Biochemist: The target is a DprA winged helix domain-containing protein from Hydrogenophaga: MLYTKTPQAWSTLPHPDVLGREAHTVILMANGRRSLRELSLLIGSDVTDLAFELCESGYLQPAAPAAQEQLLNE

The starting nanobody, numbered sequentially rather than by an antibody scheme, is: EVQLQASGGGFVQPGGSLRLSCAASGATFRVDGNGWFRQAPGKEREFVSAISNTGGITHYYADSVKGRFTISRDNSKNTVYLQMNSLRAEDTATYYCAWLLEDRSGLDYLYWGQGTQVTVSS

Computed backbone of the complex, before any changes:
Amino acid sequence: MLYTKTPQAWSTLPHPDVLGREAHTVILMANGRRSLRELSLLIGSDVTDLAFELCESGYLQPAAPAAQEQLLNE
Amino acid sequence: EVQLQASGGGFVQPGGSLRLSCAASGATFRVDGNGWFRQAPGKEREFVSAISNTGGITHYYADSVKGRFTISRDNSKNTVYLQMNSLRAEDTATYYCAWLLEDRSGLDYLYWGQGTQVTVSS
Repeated sequence: MLYTKTPQAWSTLPHPDVLGREAHTVILMANGRRSLRELSLLIGSDVTDLAFELCESGYLQPAAPAAQEQLLNE
Repeated sequence: EVQLQASGGGFVQPGGSLRLSCAASGATFRVDGNGWFRQAPGKEREFVSAISNTGGITHYYADSVKGRFTISRDNSKNTVYLQMNSLRAEDTATYYCAWLLEDRSGLDYLYWGQGTQVTVSS
């Protein structure tokens, strides 16, 4: 399962102290292309439970398939 | 290594429109998202709008700007835009663009542009 940011997550990006450093880093790196295993390897600790908590709290959401790049053009 | 140039601010009457631009220059590995934030004097920087490059819904707006602001991106120009319509006095702020960029090591960083002032006043 891949995760991406919700609008609630975007609102926290300038304020890393609101959720704490590790949660902020998980949110920052949840780009819809990284597994929880990859996130854990990049961050240097197992973030599986934290990512689930962030999803339940409305900061992360499951990513749709990566066929959406065309929607970013003006 | 990457530089962000935001422009397009100015003075406008209530009900008016402005279009903000934010161009990126320099080496980038991958763009994971773009955002617009704003900061009024004495307030914290707040979220306005974002484009995510992956997954599901790709365009996000703060409740206060939904239906009035439109974020867009031109990949050929490395530029993100914010079209602001039906402007109100409470939209007065310095507007900052942000780019979420993946570096060569696969880590994401949030890069900020210089602010551009938007003033909505009679």

How does it sit?

Structural biologist: Every structure and binding outcome here is a computed prediction, not a measurement. The binder's framework residues Phe37 and Phe47, with Ala50 in CDR2, cover target Trp10, while its Tyr60 hydrogen-bonds to target Gln61 and the Lys5 backbone. CDR3 lies across target Leu28 and Met29. Binder Asp32, Glu102 and Asp108 form salt bridges in the target's Arg33–Arg34 loop.

Biochemist: Take binder Asn53 to Asp, Thr54 to Gly and Leu100 to Asn. Asn53 grazes target Leu72, Thr54 meets Asn31 and Arg33, and Leu100 rests on Leu28. What does this do to binding?

Structural biologist: It strengthens predicted binding, and this design becomes the parent. Asp53 and Gly54 make only light contact, but Asn100 hydrogen-bonds to target Lys5, and binder Glu102 to target Asn31. Those bonds may help, though no single swap can take the credit.

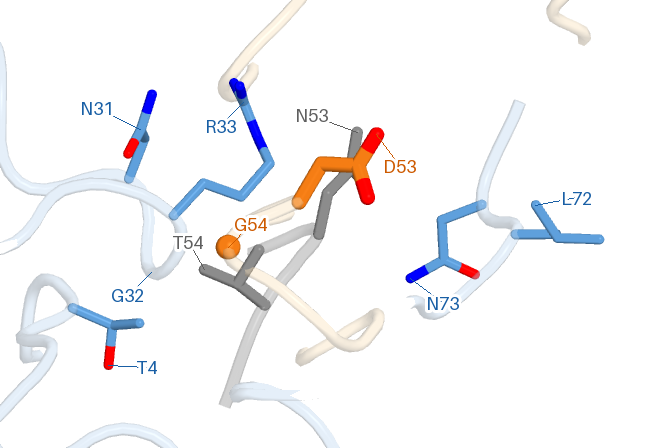
Thr54 to Gly and Asn53 to Asp near target Asn31 and Arg33, with old side chains gray, new ones orange and target residues blue. Each close-up shows one of several predicted models, with close polar atoms joined by dashes; a bond that most other predictions lack is treated as absent in the text.

Biochemist: Suppose we introduce Asp32 to Glu, Gly55 to Phe and Asn100 to Tyr. Asp32 pairs with target Arg33, Gly55 skims Asn31 and Ala67, and Asn100 bonds to Lys5. What happens?

Structural biologist: Predicted binding weakens sharply. Glu32 keeps the salt bridge, Phe55 brushes target Leu71, and Tyr100 bonds to Lys5 and the Leu28 backbone. Binder Glu102 loses target Asn31, but the contacts hardly explain so large a drop.

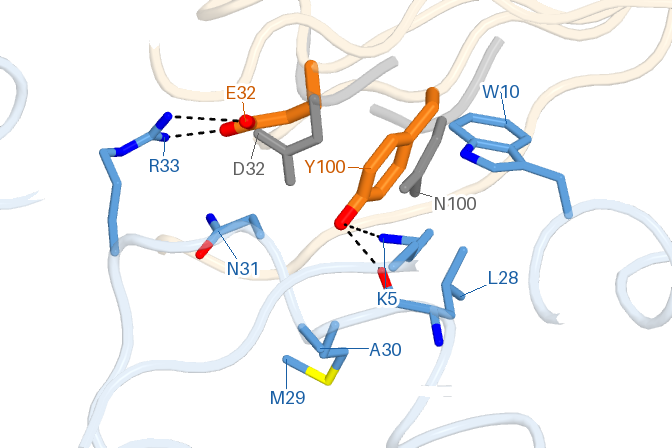
Asn100 to Tyr and Asp32 to Glu, with target Lys5, Leu28 and Arg33.

Biochemist: Binder Ser52, in CDR2, just reaches target Trp10. Does Ser52 to Lys damage the interface?

Structural biologist: Yes, predicted binding suffers. The lysine lies against target Thr4, while binder Glu102 loses target Asn31 and Arg33. A positive charge may be unwelcome near the target's Lys5.

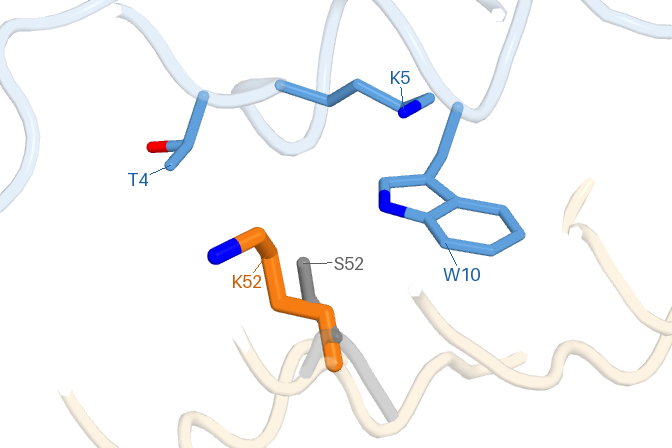
Ser52 to Lys, with target Thr4, Lys5 and Trp10.

Biochemist: How would you describe the impact of Gly35 to Asn, Ile51 to Thr and Asp108 to Tyr? Gly35 and Ile51 graze target Trp10, while Asp108 touches Leu28 and Met29 and pairs with Arg34.

Structural biologist: Strongly negative, by prediction. No reliable binding arrangement emerges, so there are no contacts to interpret. Tyrosine cannot form that salt bridge, but any of the swaps could be responsible.

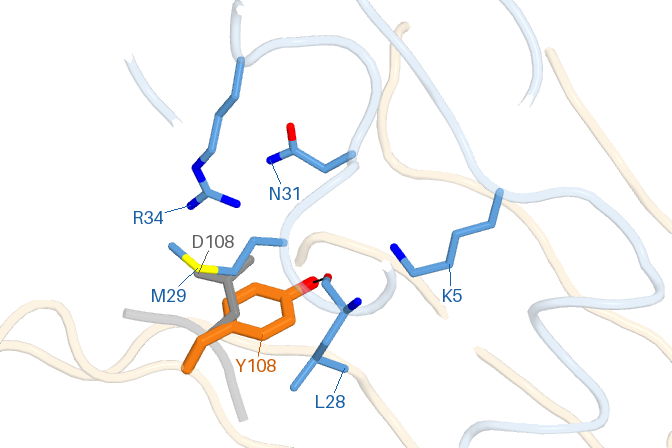
Asp108 to Tyr, with target Leu28, Met29 and Arg34.

Biochemist: Binder Gly33, in CDR1, lightly touches target Trp10. Does the Gly33 to Ile design hold on more tightly?

Structural biologist: Seemingly not; its predicted grip loosens. Isoleucine contacts target Lys5 and Trp10, but binder Asp32 switches from target Arg33 to Lys5, and binder Tyr60 loses its backbone bond to that lysine. A side chain here seems to rearrange its neighbours.

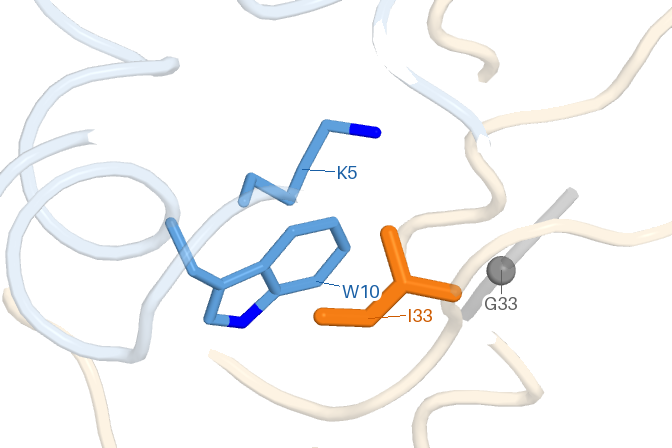
Gly33 to Ile, with target Lys5 and Trp10.

Biochemist: Binder Ala50 sits against target Trp10. Where does Ala50 to Tyr land relative to the parent?

Structural biologist: Below it in predicted binding. The ring contacts target Trp10 and Leu13, but binder Tyr60 loses its bonds to target Lys5 and Gln61. The bulk probably disturbs a fit that alanine allows.

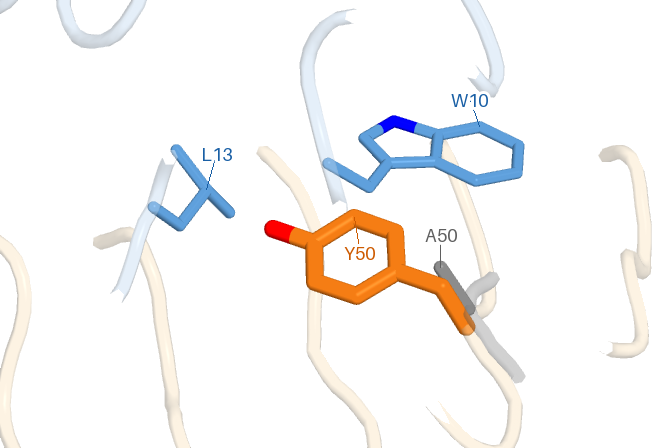
Ala50 to Tyr, with target Trp10 and Leu13.

Biochemist: Back to binder Gly33, at the edge of target Trp10. What does Gly33 to Thr do?

Structural biologist: It greatly weakens modelled binding. Threonine rests on Trp10, and again binder Asp32 trades target Arg33 for Lys5 while binder Tyr60 loses its backbone bond. A smaller, polar side chain apparently causes the same disturbance.

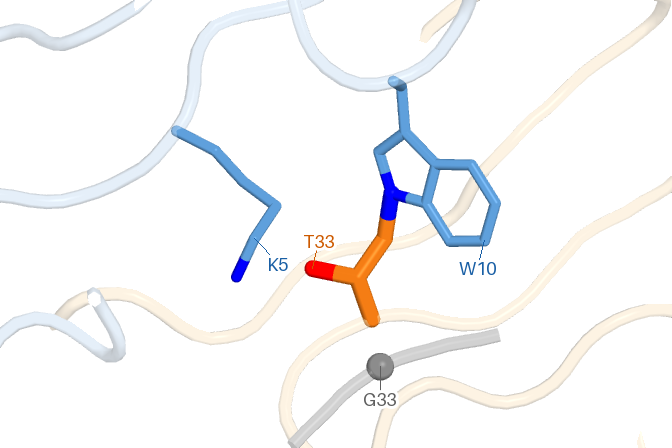
Gly33 to Thr, with target Lys5 and Trp10.

Biochemist: Suppose we combine Asp32 to Leu, Gly54 to Gln and Asp108 to Ile. The aspartates pair with target Arg33 and Arg34 respectively, and Gly54 skims Asn31 and Gly32. What happens?

Structural biologist: Binding is expected to weaken drastically, with no dependable placement on the target. Putting hydrocarbon where the arginines had polar partners is a plausible cause, though Gln54 may contribute.

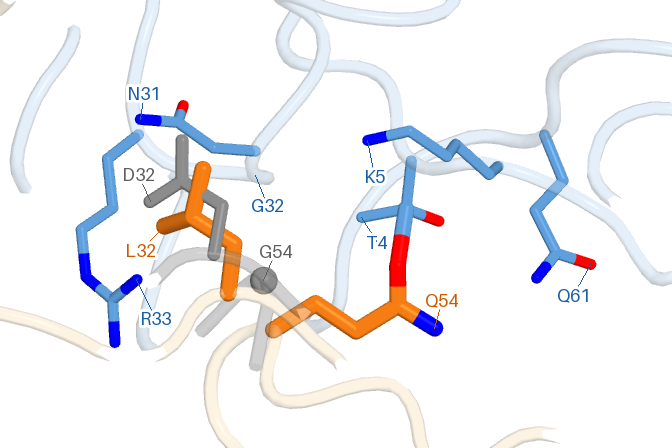
Gly54 to Gln and Asp32 to Leu, with target Asn31, Gly32 and Arg33.

Biochemist: Binder Asn100, in CDR3, hydrogen-bonds to target Lys5. Does Asn100 to Arg damage the interface?

Structural biologist: Yes, predicted binding suffers badly, and the complex has no trustworthy arrangement. Arginine is long, positive and unable to accept that hydrogen bond, so it probably makes a poor neighbour for the lysine.

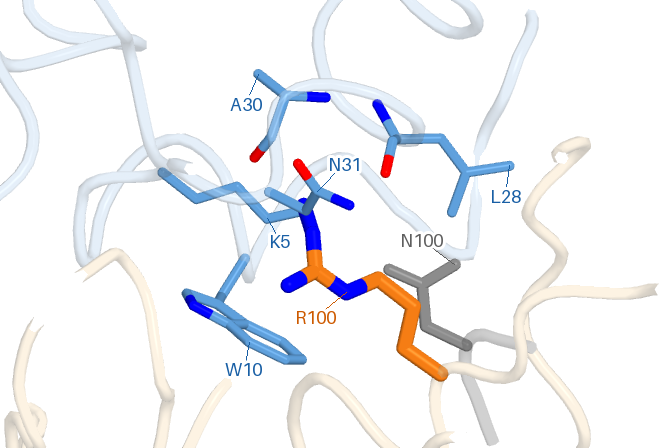
Asn100 to Arg, with target Lys5, Leu28 and Asn31.

Biochemist: What is the impact of Arg30 to Tyr, Asp32 to His and Ala50 to Leu? Binder Arg30 lies against target Arg33 despite their like charges, Asp32 pairs with that same arginine, and Ala50 meets Trp10.

Structural biologist: Very negative in the prediction, and the binder shifts. Tyr30 finds no stable partner, His32 bonds to target Asn31 without the salt bridge, and Leu50 contacts Pro7 and Trp10. Binder Phe47 loses Trp10. Any relief of charge repulsion seems outweighed.

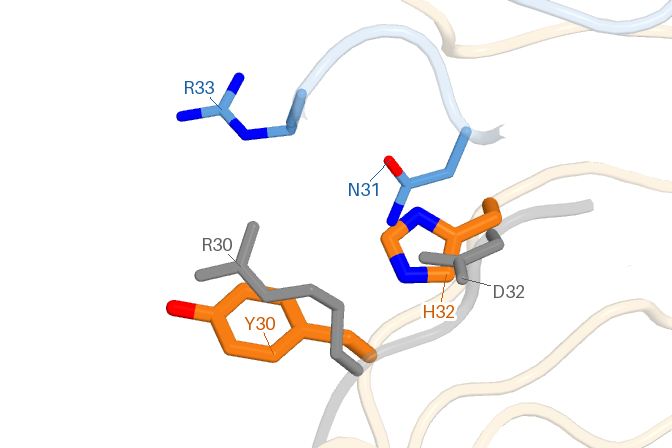
Asp32 to His and Arg30 to Tyr, with target Asn31 and Arg33.

Biochemist: Consider Gly35 to Ser, Gly55 to Met and Gly56 to Ser. Gly35 brushes target Trp10, Gly55 skims Asn31 and Ala67, and Gly56 has no regular partner. Does this design hold tighter?

Structural biologist: Seemingly not; its modelled grip loosens. Ser35 contacts target Trp10, Met55 reaches Leu2, and Ser56 stays free. CDR2 gains hydrogen bonds, but binder Arg45 loses its backbone bond to target His15. The glycines may offer useful flexibility, though their effects cannot be separated.

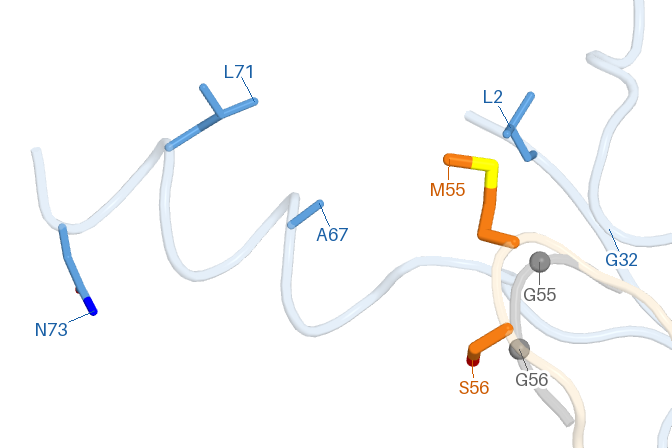
Gly55 to Met and Gly56 to Ser, with target Leu2, Ala67 and Leu71.

Biochemist: Binder Asp108 touches target Leu28 and Met29 and pairs with Arg34. Where does Asp108 to Lys land?

Structural biologist: Below the parent, by prediction. Lysine contacts target Met29 and Asn31 but brings a positive charge close to Arg34, and binder Leu107 loses Met29. Repulsion is a likely reason.

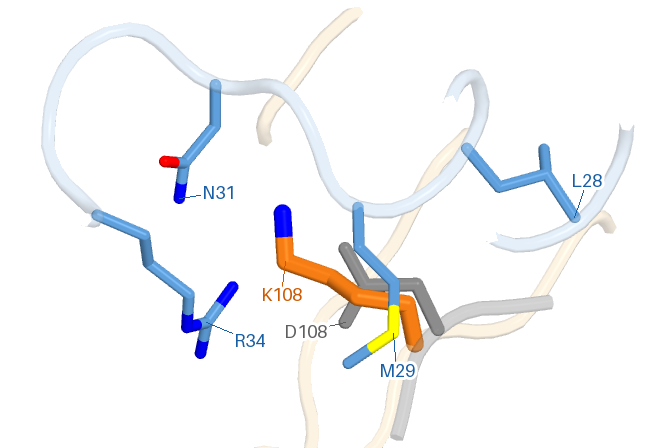
Asp108 to Lys, with target Met29, Asn31 and Arg34.

Biochemist: What do Asp32 to Lys, Gly54 to Tyr and Gly55 to Leu do? Asp32 pairs with target Arg33, and both glycines lightly touch Asn31 and Ala67.

Structural biologist: They weaken computed binding severely. Tyr54 and Leu55 settle against target Ala67, but Lys32 now sits near the like-charged Arg33, and binder Glu102 loses its salt bridge there too. The added contact probably cannot repay those losses.

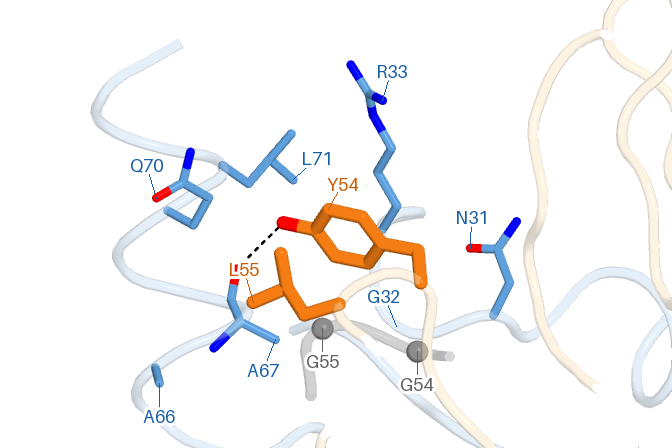
Gly54 to Tyr and Gly55 to Leu, with target Arg33, Ala67 and Gln70.

Biochemist: Suppose we make Asp108 to Ser, replacing that partner of target Leu28, Met29 and Arg34. What happens?

Structural biologist: Predicted binding improves, and this becomes the parent. Serine keeps Met29 and hydrogen-bonds to Arg34. Binder Glu102 loses target Asn31, but binder Asn100 gains a bond to the target's Leu28 backbone, and binder Leu107 reaches target Leu42. The salt bridge seems dispensable when a small, neutral, polar group lets CDR3 settle.

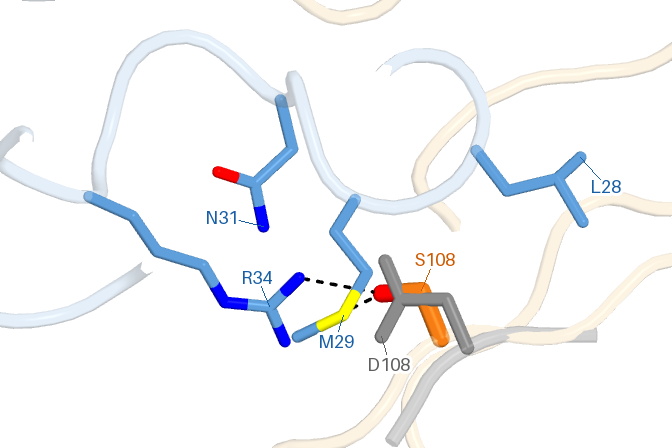
Asp108 to Ser, with target Leu28, Met29 and Arg34.

Biochemist: In this parent, binder Ser52 rests against target Trp10. Does Ser52 to Gln damage the interface?

Structural biologist: No, it is predicted to benefit binding, and the design becomes the parent. Glutamine hydrogen-bonds to target Trp10 and the Lys5 backbone. Its amide can both donate and accept, probably supplying useful reach without the charge lysine brought.

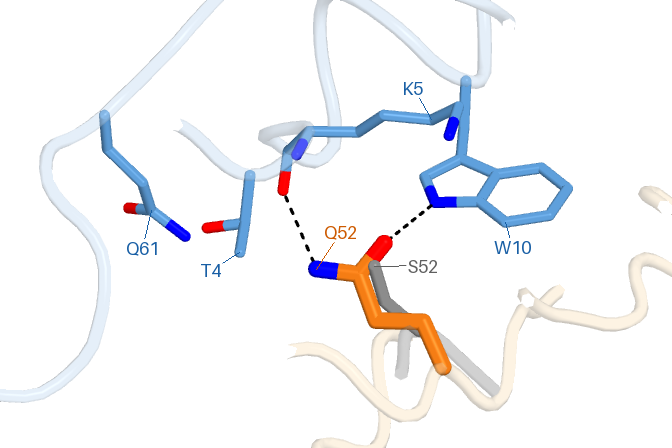
Ser52 to Gln, with target Lys5 and Trp10.

Biochemist: Binder Gly33 still only grazes target Trp10. How would you describe the impact of Gly33 to Val?

Structural biologist: Strongly negative, the prediction says. Valine merely brushes target Lys5 and Trp10, binder Asp32 again leaves target Arg33 for Lys5, and binder Phe37 loses Trp10. Branched side chains seem to disturb this loop, though the contacts don't explain why isoleucine costs less than valine or threonine.

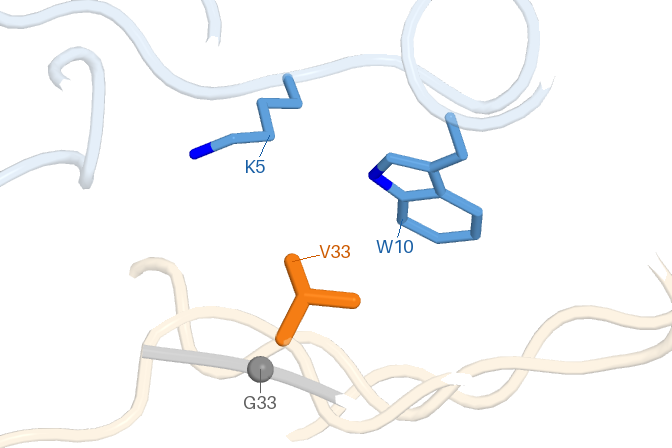
Gly33 to Val, with target Lys5 and Trp10.

Biochemist: Which design is best overall?

Structural biologist: The one carrying Ser52 to Gln, Asn53 to Asp, Thr54 to Gly, Leu100 to Asn and Asp108 to Ser. It has a confidently modelled interface and far better predicted binding than the start: EVQLQASGGGFVQPGGSLRLSCAASGATFRVDGNGWFRQAPGKEREFVSAIQDGGGITHYYADSVKGRFTISRDNSKNTVYLQMNSLRAEDTATYYCAWNLEDRSGLSYLYWGQGTQVTVSS

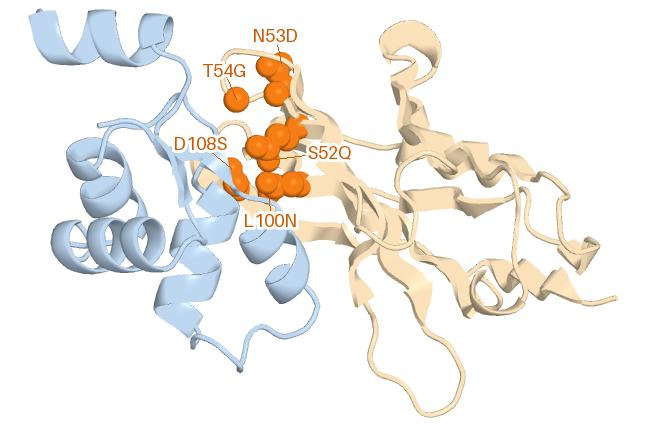
The whole final complex, with the target pale blue, the binder pale orange and side chains that differ from the start as orange spheres.

Biochemist: So what does this target want from a binder?

Structural biologist: The predictions favor a close hydrophobic cover over target Trp10, from binder Phe37, Phe47 and Tyr60, with alanine at binder position 50 and glycine at 33. Binder Leu107 and Leu110 cover target Met29, Leu42, Leu13 and Leu28, though those leucines and aromatics are never swapped here.

Around target Lys5, they favor neutral hydrogen-bonding groups: binder Gln52 and Tyr60 for its backbone, and Asn100 for the lysine and the nearby Leu28 backbone. At target Arg33 and Arg34, they favor keeping binder Asp32 and Glu102 as acidic partners, with a small polar serine at 108.

They disfavor positive charge at binder positions 52, 100 and 108, branched side chains at 33, and bulk at 50. Designs that replace Asp32 or enlarge Gly54 or Gly55 also fare worse, though always alongside other swaps. Extra contact tends not to pay when it displaces the existing hydrogen bonds and salt bridges.